# Computed swaps in a nanobody against the PLEKHJ1 PH domain

A lysine standing among phenylalanines, next to a loop crowded with acidic residues, gives this binding site its character. It belongs to the target, the PH domain of pleckstrin homology domain-containing family J member 1 from zebrafish (*Danio rerio*). The binder is a nanobody. Structures and outcomes alike are computed, not measured, so whether any of these designs binds is unknown.

Target sequence: PTQRAAELGMRGPKKGDVVKKRFVKLIVNFLFYFRTDEDEPIGALLLEQCRVEREDLQVFSIVFLDEAERKYLFECDSQEQCAEWIDAIIKASY

Starting nanobody sequence: QVQLQESGGGLVQAGGSLRLSCAASGSKKSSNFRGWYRQAPGKQREFVAISFHYIPDDAGSVKGRFTISRDNAKNTVYLQMNSLEPEDTAVYYCNVLSKLKNYWGQGTQVTVSA

Co-folded model of the target and the binder:
């Protein structure tokens, strides 16, 4: 039941965070991410109370609607991949 | 390979409590991630709780009536379910996640009667 997986550029919401390559898996309503050389996930985002925004042709973000408005940024390899990820995440967040 | 064995499901009256167990064996028994999901008939599988201690920057959590805990000595995670309601009726699945493969248990049925 993995809905989608790919290596994406990913930047966390904290000051000083930089884009790093992560293996990203969408499962049910969670987005898990892994260091590319590790088998266990290093983080997970519960896709509730969030919105997805297109930042650029190949870049989308997920903004969580909490006090901090945490924003995660993702870089795709193509415009088509970006659109597919946006659609999948929107559907998973319902 | 990982083997996950769930237990603790059953029939309980609304307002009651149950504790589910998921024992792991094999190559992933000490994994830093374990999750609980559930699926009611005719519905999609949904998240319940996770135990994830590796990076805390956005590990999801389920607040309220359900609490996950882990006993590393027994390679077992537990789901404590309190104040159960009929809408909690579902098959509950234990999960271990790896990069290339997701490991799921067979599920344990929880039925909450009015």
């Amino acid at each position: 039941p993995t809905q989608r997986a790919a290596e994406l550029g990913m930047r966390g919401p904290k000051k000083g965070d930089v884009v790093k390559k992560r293996f990203v898996k969408l499962i049910v309503n969670f987005l898990f991410y892994f260091r590319t050389d590790e088998d266990e996930p290093i983080g997970a985002l519960l896709l509730e109370q969030c919105r997805v925004e297109r930042e650029d042709l190949q870049v989308f973000s997920i903004v969580f609607l909490d006090e901090a408005e945490r924003k995660y940024l993702f870089e795709c390899d193509s415009q088509e991949q970006c659109a597919e990820w946006i659609d999948a995440i929107i559907k998973a967040s319902y | 390979q990982v083997q996950l064995q769930e237990s603790g499901g059953g029939l309980v009256q609304a307002g009651g409590s149950l504790r589910l167990s998921c024992a792991a064996s094999g190559s992933k028994k000490s994994s830093n991630f374990r999750g609980w999901y559930r699926q009611a008939p005719g519905k999609q599988r949904e998240f319940v709780a996770i135990s994830f201690h590796y990076i805390p920057d956005d590990a999801g959590s389920v607040k309220g009536r359900f609490t996950i805990s882990r006993d590393n000595a027994k390679n077992t995670v537990y789901l404590q379910m309190n104040s159960l309601e009929p809408e909690d009726t579902a098959v509950y699945y234990c999960n271990v996640l790896s990069k290339l493969k997701n490991y799921w248990g067979q599920g344990t049925q929880v039925t909450v009667s009015a």

Both chains are numbered sequentially as shown, not by an antibody scheme. The lysine is K25 on a target strand, with F23, I27, F30, F32 and F34 around it and the acidic run D37 to E40 nearby. In the starting model, CDR3 of the nanobody covers this patch: L97 lies against I27, F32, F34 and P41, while K99 meets F23, F34 and D39. CDR1 and CDR2 reach P41, I42 and G43. Each variant below is built on the parent, the best design so far.

## L to R at position 100 and N to M at position 102

Both swaps fall in CDR3. Together, the L to R and N to M substitutions are predicted to enhance affinity for the target strongly, and the variant becomes the parent. In the old model L100 makes only slight contact with K25 and D39. R100 lies along F23, F34 and D39, and its side chain hydrogen-bonds to the backbone of R35, T36 and E38. N102 had hydrogen bonds to T2 and K25; M102 instead rests on I27 and F32. A plausible reason is that a long, positively charged side chain suits the acidic loop and a greasy one suits the phenylalanines, but the pose also shifts and the two swaps are not separated.

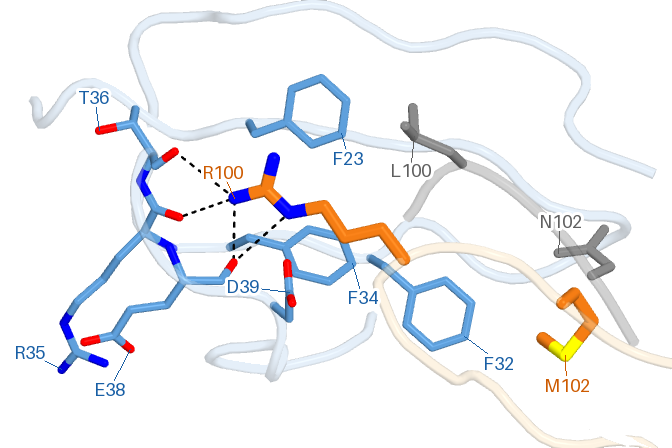
L to R at position 100 and N to M at position 102, with old side chains in gray, new ones in orange, and target residues F23, F32, F34, R35, T36, E38 and D39 in blue. Each close-up shows one of several predicted models, with close polar atoms joined by dashes; the text counts only contacts that most of the models share.

## H to Y at position 53 and D to F at position 57

Both positions lie in CDR2, and neither H53 nor D57 has a steady contact in the parent. If H to Y and D to F go ahead, the parent is expected to remain by far the better binder of the target, so neither is carried forward. Y53 gains a side-chain hydrogen bond to the backbone of P41, and F57 settles on F30, while I55 loses its own contact with F30. The new contacts look favorable on paper and do not explain so large a drop.

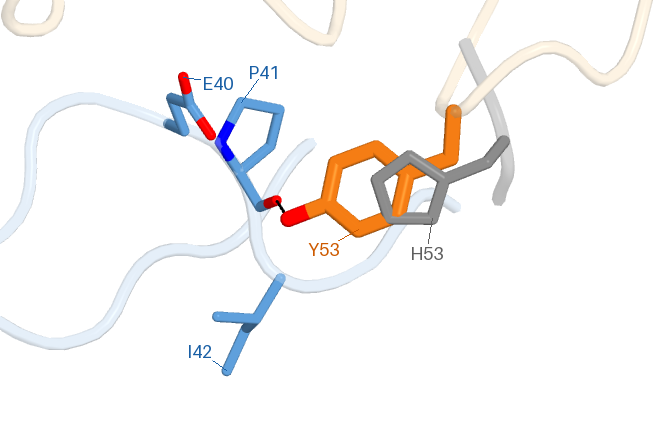
H to Y at position 53, near target residues E40, P41 and I42.

## N to A at 32, I to T at 50, D to F at 57 and K to D at 101

The swaps span CDR1 (32), CDR2 (50 and 57) and CDR3 (101). In this variant, recognition of the target is predicted to be improved over the parent, and all four swaps are kept. K101 sits near K25 with little contact, whereas D101 forms a salt bridge with it. A32 makes a backbone hydrogen bond to E40, T50 gives up most of I50's packing on F30, and F57 finds no steady partner. Replacing a like charge with an opposite one beside K25 is the likeliest benefit, though the other three swaps may contribute.

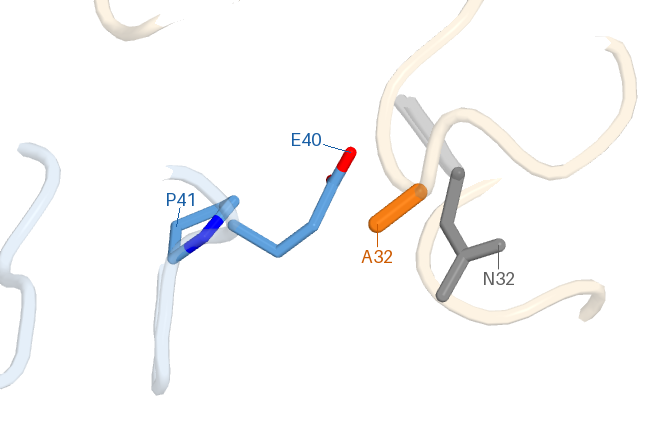
N to A at position 32, near target residues E40 and P41.

## S to M at 31, F to L at 52, H to R at 53 and R to K at 100

This variant changes CDR1 (31), CDR2 (52 and 53) and CDR3 (100). The combined substitution is predicted to reduce affinity for the target greatly, and the parent stands. In that parent, F52 covers P41, G43 and A44, H53 hydrogen-bonds to the backbone of P41, and R100 holds the acidic loop; S31 does little. The model finds no reliable placement for the variant, so there are no new contacts to compare. K100 keeps the charge but has fewer groups for hydrogen bonding, which may matter, as may the smaller L52.

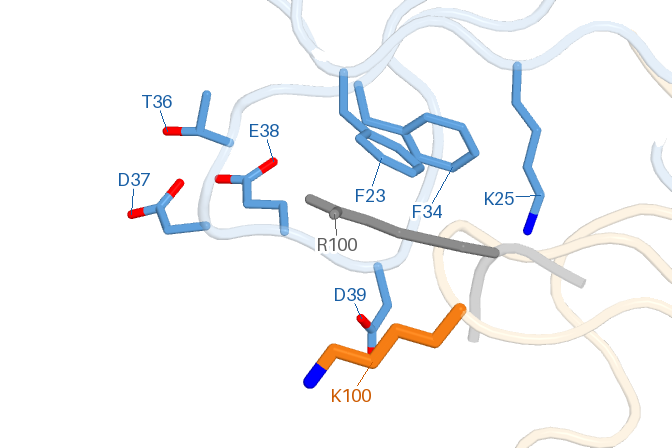
R to K at position 100, near target residues F23, K25, F34, T36, D37, E38 and D39.

## F to V at 33, F to S at 52, L to E at 97 and D to G at 101

One swap is in CDR1 (33), one in CDR2 (52) and two are in CDR3 (97 and 101). If they go ahead, the parent is predicted to be much the better binder of the target, and it is retained. F33 rests on F30 and F32, F52 on P41, G43 and A44, L97 on F32, F34 and P41, and D101 pairs with K25. The variant has no dependable pose. The swaps put a charge at a greasy contact, shrink two aromatic side chains and remove a salt bridge, a combination that plausibly weakens the whole surface.

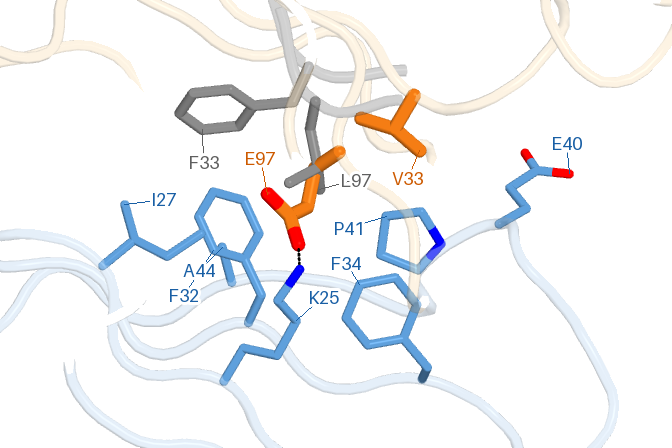
L to E at position 97 and F to V at position 33, near target residues K25, I27, F32, F34, E40, P41 and A44.

## F to V at position 33 and K to R at position 99

Here CDR1 and CDR3 change by one residue each. In this variant, recognition of the target is predicted to be far poorer than in the parent, which stays in place. V33 keeps F32 and touches P41 but loses F30. R99 gains contacts: where K99 meets D39 alone, R99 also reaches F23, F34 and E38 and adds backbone hydrogen bonds to K25 and D39. The pose shifts, however, and Y37 loses its hydrogen bond to N29, H53 its bond to P41. The smaller V33 may fill the phenylalanine patch less well, but the gains at R99 leave the result only partly explained.

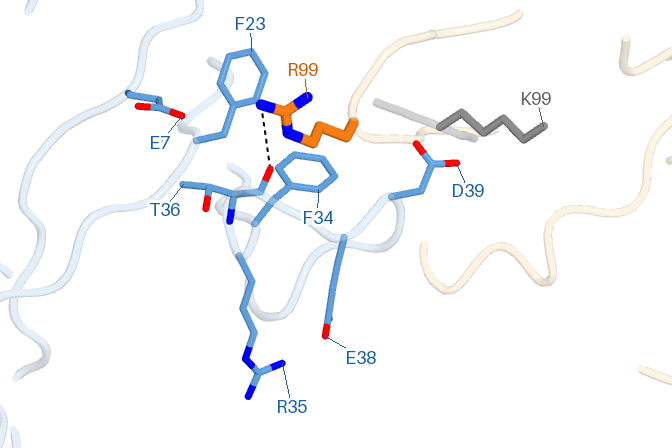
K to R at position 99, near target residues E7, F23, F34, R35, T36, E38 and D39.

## S to R at 31, A to F at 32, F to Y at 52 and R to G at 100

Two swaps lie in CDR1 (31 and 32), one in CDR2 (52) and one in CDR3 (100). The combined substitution is predicted to reduce affinity for the target severely, and nothing is carried forward. The parent's A32 has a backbone hydrogen bond to E40, and its R100 spans F23, F34, D39 and the nearby loop backbone. No trustworthy pose emerges for the variant. G100 has no side chain with which to replace those contacts, a likely part of the loss.

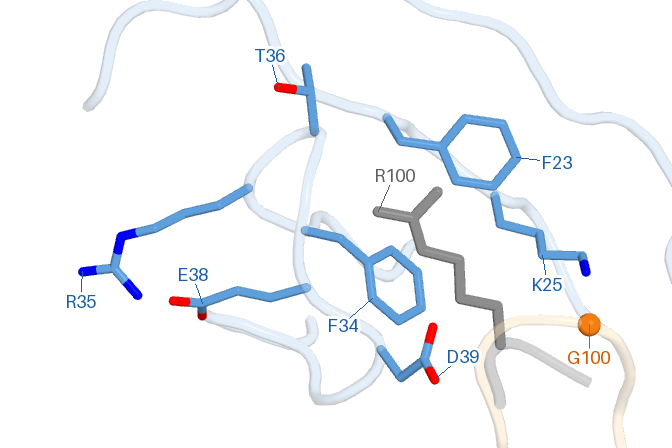
R to G at position 100, near target residues F23, K25, F34, R35, T36, E38 and D39.

## H to Y at position 53 and K to R at position 99

The first swap is in CDR2, the second in CDR3. If both go ahead, the parent is expected to be the better binder of the target by a wide margin, so it remains. Y53 preserves the side-chain hydrogen bond to the backbone of P41 that H53 makes, and R99 still lies against D39 as K99 does. A32 loses its backbone hydrogen bond to E40 and touches P41 instead, while F47 and T50 gain contacts with N29 and F30. These modest changes do not account for the size of the drop.

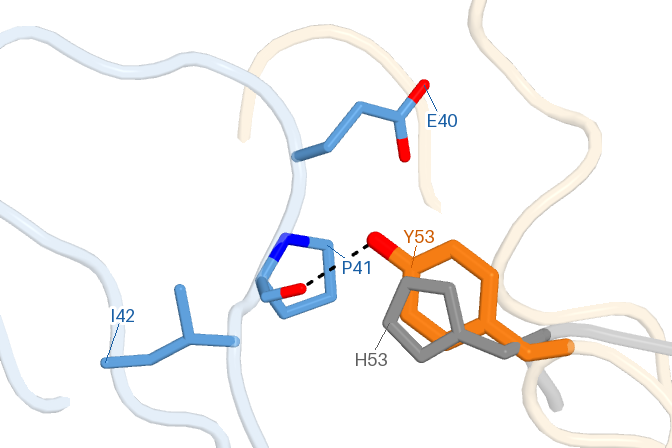
H to Y at position 53, near target residues E40, P41 and I42.

## S to H at 31, L to F at 97, R to D at 100 and D to N at 101

Apart from S31 in CDR1, these positions are all in CDR3. In this variant, recognition of the target is predicted to be much poorer than in the parent, which is kept. L97 sits on F32, F34 and P41, R100 faces the acidic loop, and D101 pairs with K25. The variant's pose cannot be trusted. D100 would bring a negative charge towards E38 and D39, and N101 gives up the charge that pairs with K25, so poorer electrostatics are a reasonable inference.

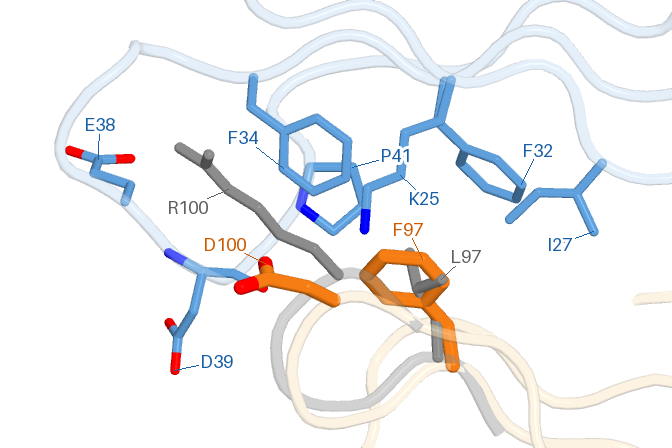
R to D at position 100 and L to F at position 97, near target residues K25, I27, F32, F34, E38, D39 and P41.

## H to Y at position 53 and I to R at position 55

Both swaps are in CDR2. Together, the H to Y and I to R substitutions are predicted to enhance affinity for the target, and this variant becomes the parent. Y53 trades the hydrogen bond to P41 for a faint contact with A44. I55 had no steady partner; R55 lies against L45 and Y72, and its backbone hydrogen-bonds with that of A44 and L46. Neighboring Y54 also gains contacts with F30, A44 and L46. The longer side chain at 55 probably helps by covering more surface, despite the like charge of R70 close by.

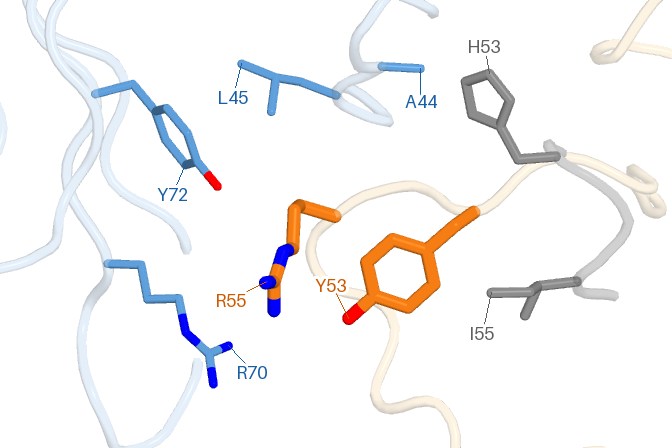
I to R at position 55 and H to Y at position 53, near target residues A44, L45, R70 and Y72.

## F to M at position 33 and R to N at position 55

The swaps affect CDR1 and CDR2. If they go ahead, the parent is predicted to be the far better binder of the target, and it holds its place. M33 keeps F32 but loses F30. N55 has no steady contact at all, where R55 had L45, Y72 and the backbone bonds to A44 and L46. The pose shifts, and Y54 also lets go of F30 and A44. The short N55 likely cannot cover the surface that R55 does, though M33 may share the blame.

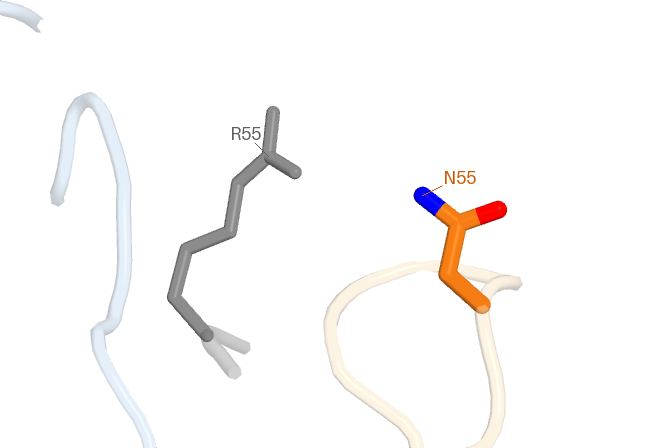
R to N at position 55, with no target residue close enough to be drawn.

## F to L at 52, Y to V at 54, L to I at 97 and D to G at 101

Two swaps are in CDR2 (52 and 54) and two in CDR3 (97 and 101). In this variant, recognition of the target is predicted to be far poorer than in the parent, which is unchanged. F52 covers P41, G43 and A44, Y54 covers F30, A44 and L46, L97 meets F32, F34 and P41, and D101 pairs with K25. The model offers no firm pose for the replacements. Losing two aromatic rings and a salt bridge together is a plausible cause.

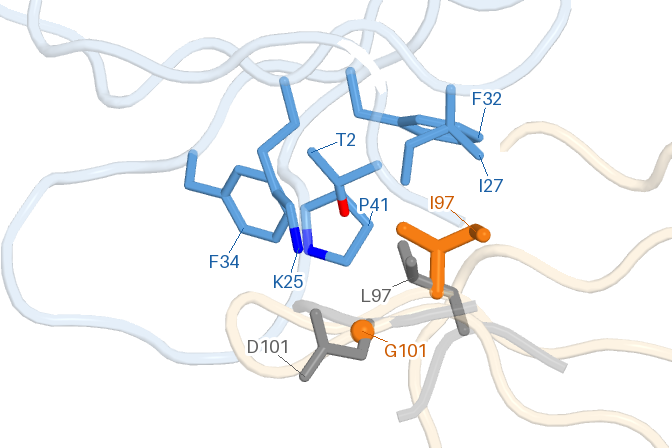
L to I at position 97 and D to G at position 101, near target residues T2, K25, I27, F32, F34 and P41.

## F to Y at position 52 and Y to F at position 53

These neighbors in CDR2 differ from the parent only in where a hydroxyl group sits. The paired substitution is predicted to reduce affinity for the target sharply, so the parent is kept. Y52 still lies on G43 and A44 and adds side-chain hydrogen bonds to the backbone of I42, G43 and A44, but it loses P41. F53 makes only faint contact with P41 and I42. Elsewhere, A32 loses its bond to E40 and Y54 its contacts with F30 and A44. Those losses may outweigh the new bonds, though the size of the drop remains surprising.

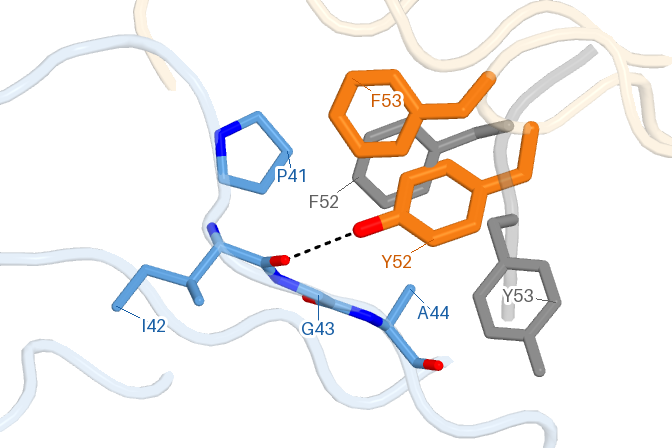
F to Y at position 52 and Y to F at position 53, near target residues P41, I42, G43 and A44.

## F to Y at 52, P to A at 56, L to I at 97 and K to R at 99

CDR2 changes at 52 and 56, CDR3 at 97 and 99. If these swaps go ahead, the parent is expected to be the better binder of the target by far, and it stays. P56 rests on F64, L97 on F32, F34 and P41, and K99 on D39. No settled pose is available for the variant. Each swap is mild in chemical terms, so the contacts offer no clear reason for the loss.

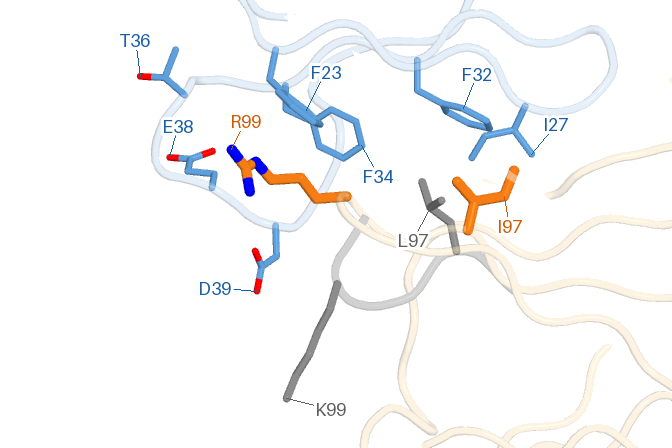
K to R at position 99 and L to I at position 97, near target residues F23, I27, F32, F34, T36, E38 and D39.

## S to P at position 31 and R to I at position 100

The first swap is in CDR1, the second in CDR3. In this variant, recognition of the target is predicted to be much poorer than in the parent, which is retained. P31 grazes E40 just as S31 does. I100 keeps the backbone hydrogen bond to K25 but loses F23, F34, D39 and the side-chain bonds to R35, T36 and E38. The pose shifts, and Y54 loses F30, A44 and L46. An uncharged side chain that cannot hydrogen-bond probably suits the acidic loop poorly.

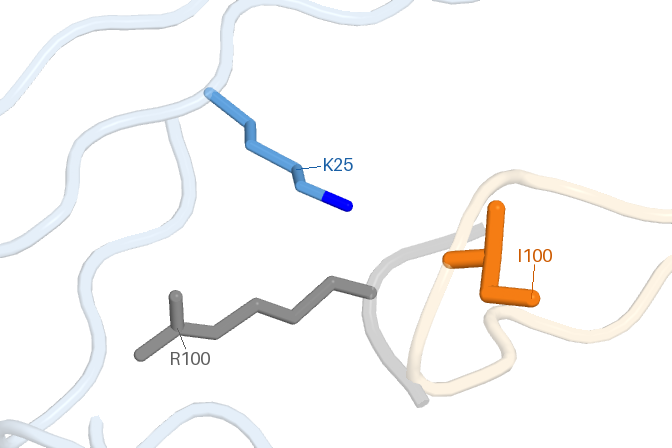
R to I at position 100, near target residue K25.

## R to I at position 55 and L to D at position 97

One swap is in CDR2, the other in CDR3. The paired substitution is predicted to reduce affinity for the target heavily, leaving the parent in place. R55 lies on L45 and Y72, and L97 on F32, F34 and P41. The variant yields no reliable pose. D97 would set a negative charge against a greasy patch, and I55 is shorter than R55; either could contribute.

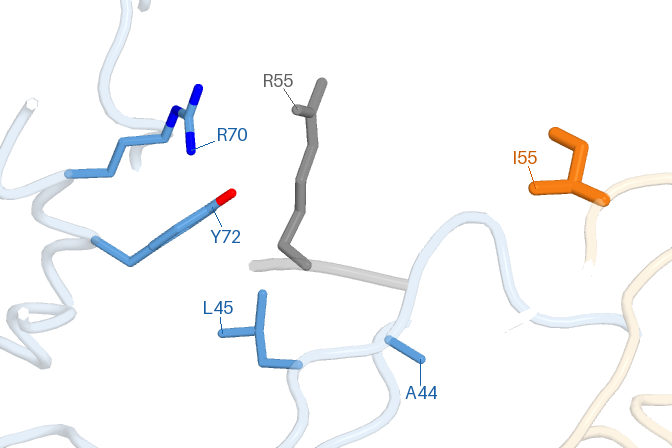
R to I at position 55, near target residues A44, L45, R70 and Y72.

## The best design

The best design overall is therefore the parent that emerged from H to Y at position 53 and I to R at position 55. It also carries A32, T50, F57, R100, D101 and M102, and it is predicted to bind far better than the starting nanobody.

Final nanobody sequence: QVQLQESGGGLVQAGGSLRLSCAASGSKKSSAFRGWYRQAPGKQREFVATSFYYRPFDAGSVKGRFTISRDNAKNTVYLQMNSLEPEDTAVYYCNVLSKRDMYWGQGTQVTVSA

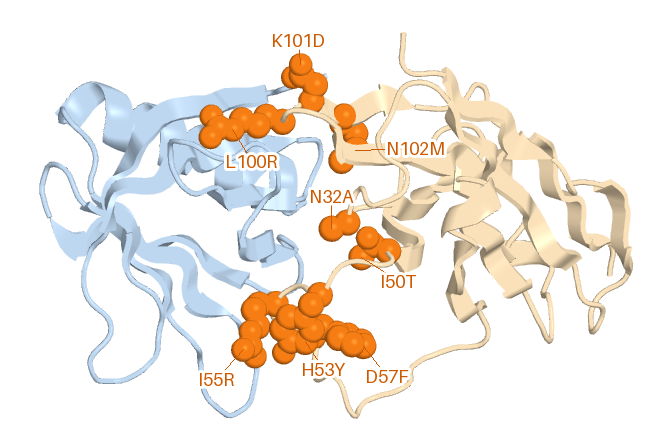
The whole final complex, with the target in pale blue, the binder in pale orange, and the side chains that differ from the start as orange spheres.

## What this target wants from a binder

The predictions favor a binder that covers the phenylalanine patch with greasy side chains and meets the charges at its edge with opposite ones. F33 and L97 serve the patch around F30, F32 and F34, joined by M102. Every variant that replaces F33 with V or M, or L97 with E, D, F or I, does far worse, though always alongside other swaps.

At the edge, position 100 favors arginine beside the acidic loop: K, G, D and I all appear in much poorer variants, never alone. Position 101 favors aspartate, which pairs with K25; G and N accompany large losses. Lysine at 99 seems worth keeping, since arginine features in three poor variants, even though its modelled contacts look adequate or better.

In CDR2, F52 is best left as phenylalanine, because L, S and Y all occur in far weaker variants. Position 55 favors a long side chain that reaches L45 and Y72, and arginine does so where N and I accompany losses. Y54 and P56 also carry contacts, but each is tested only once, within a larger set. Position 53 depends on context: tyrosine appears in two poor variants and in the best design.

What to avoid, then, is acid at 97 or 100, loss of the acid at 101, and trimming of the aromatic side chains at 33 and 52. Since no swap is tested alone, these remain preferences of the predictions, and new contacts in a model do not guarantee a better predicted binder.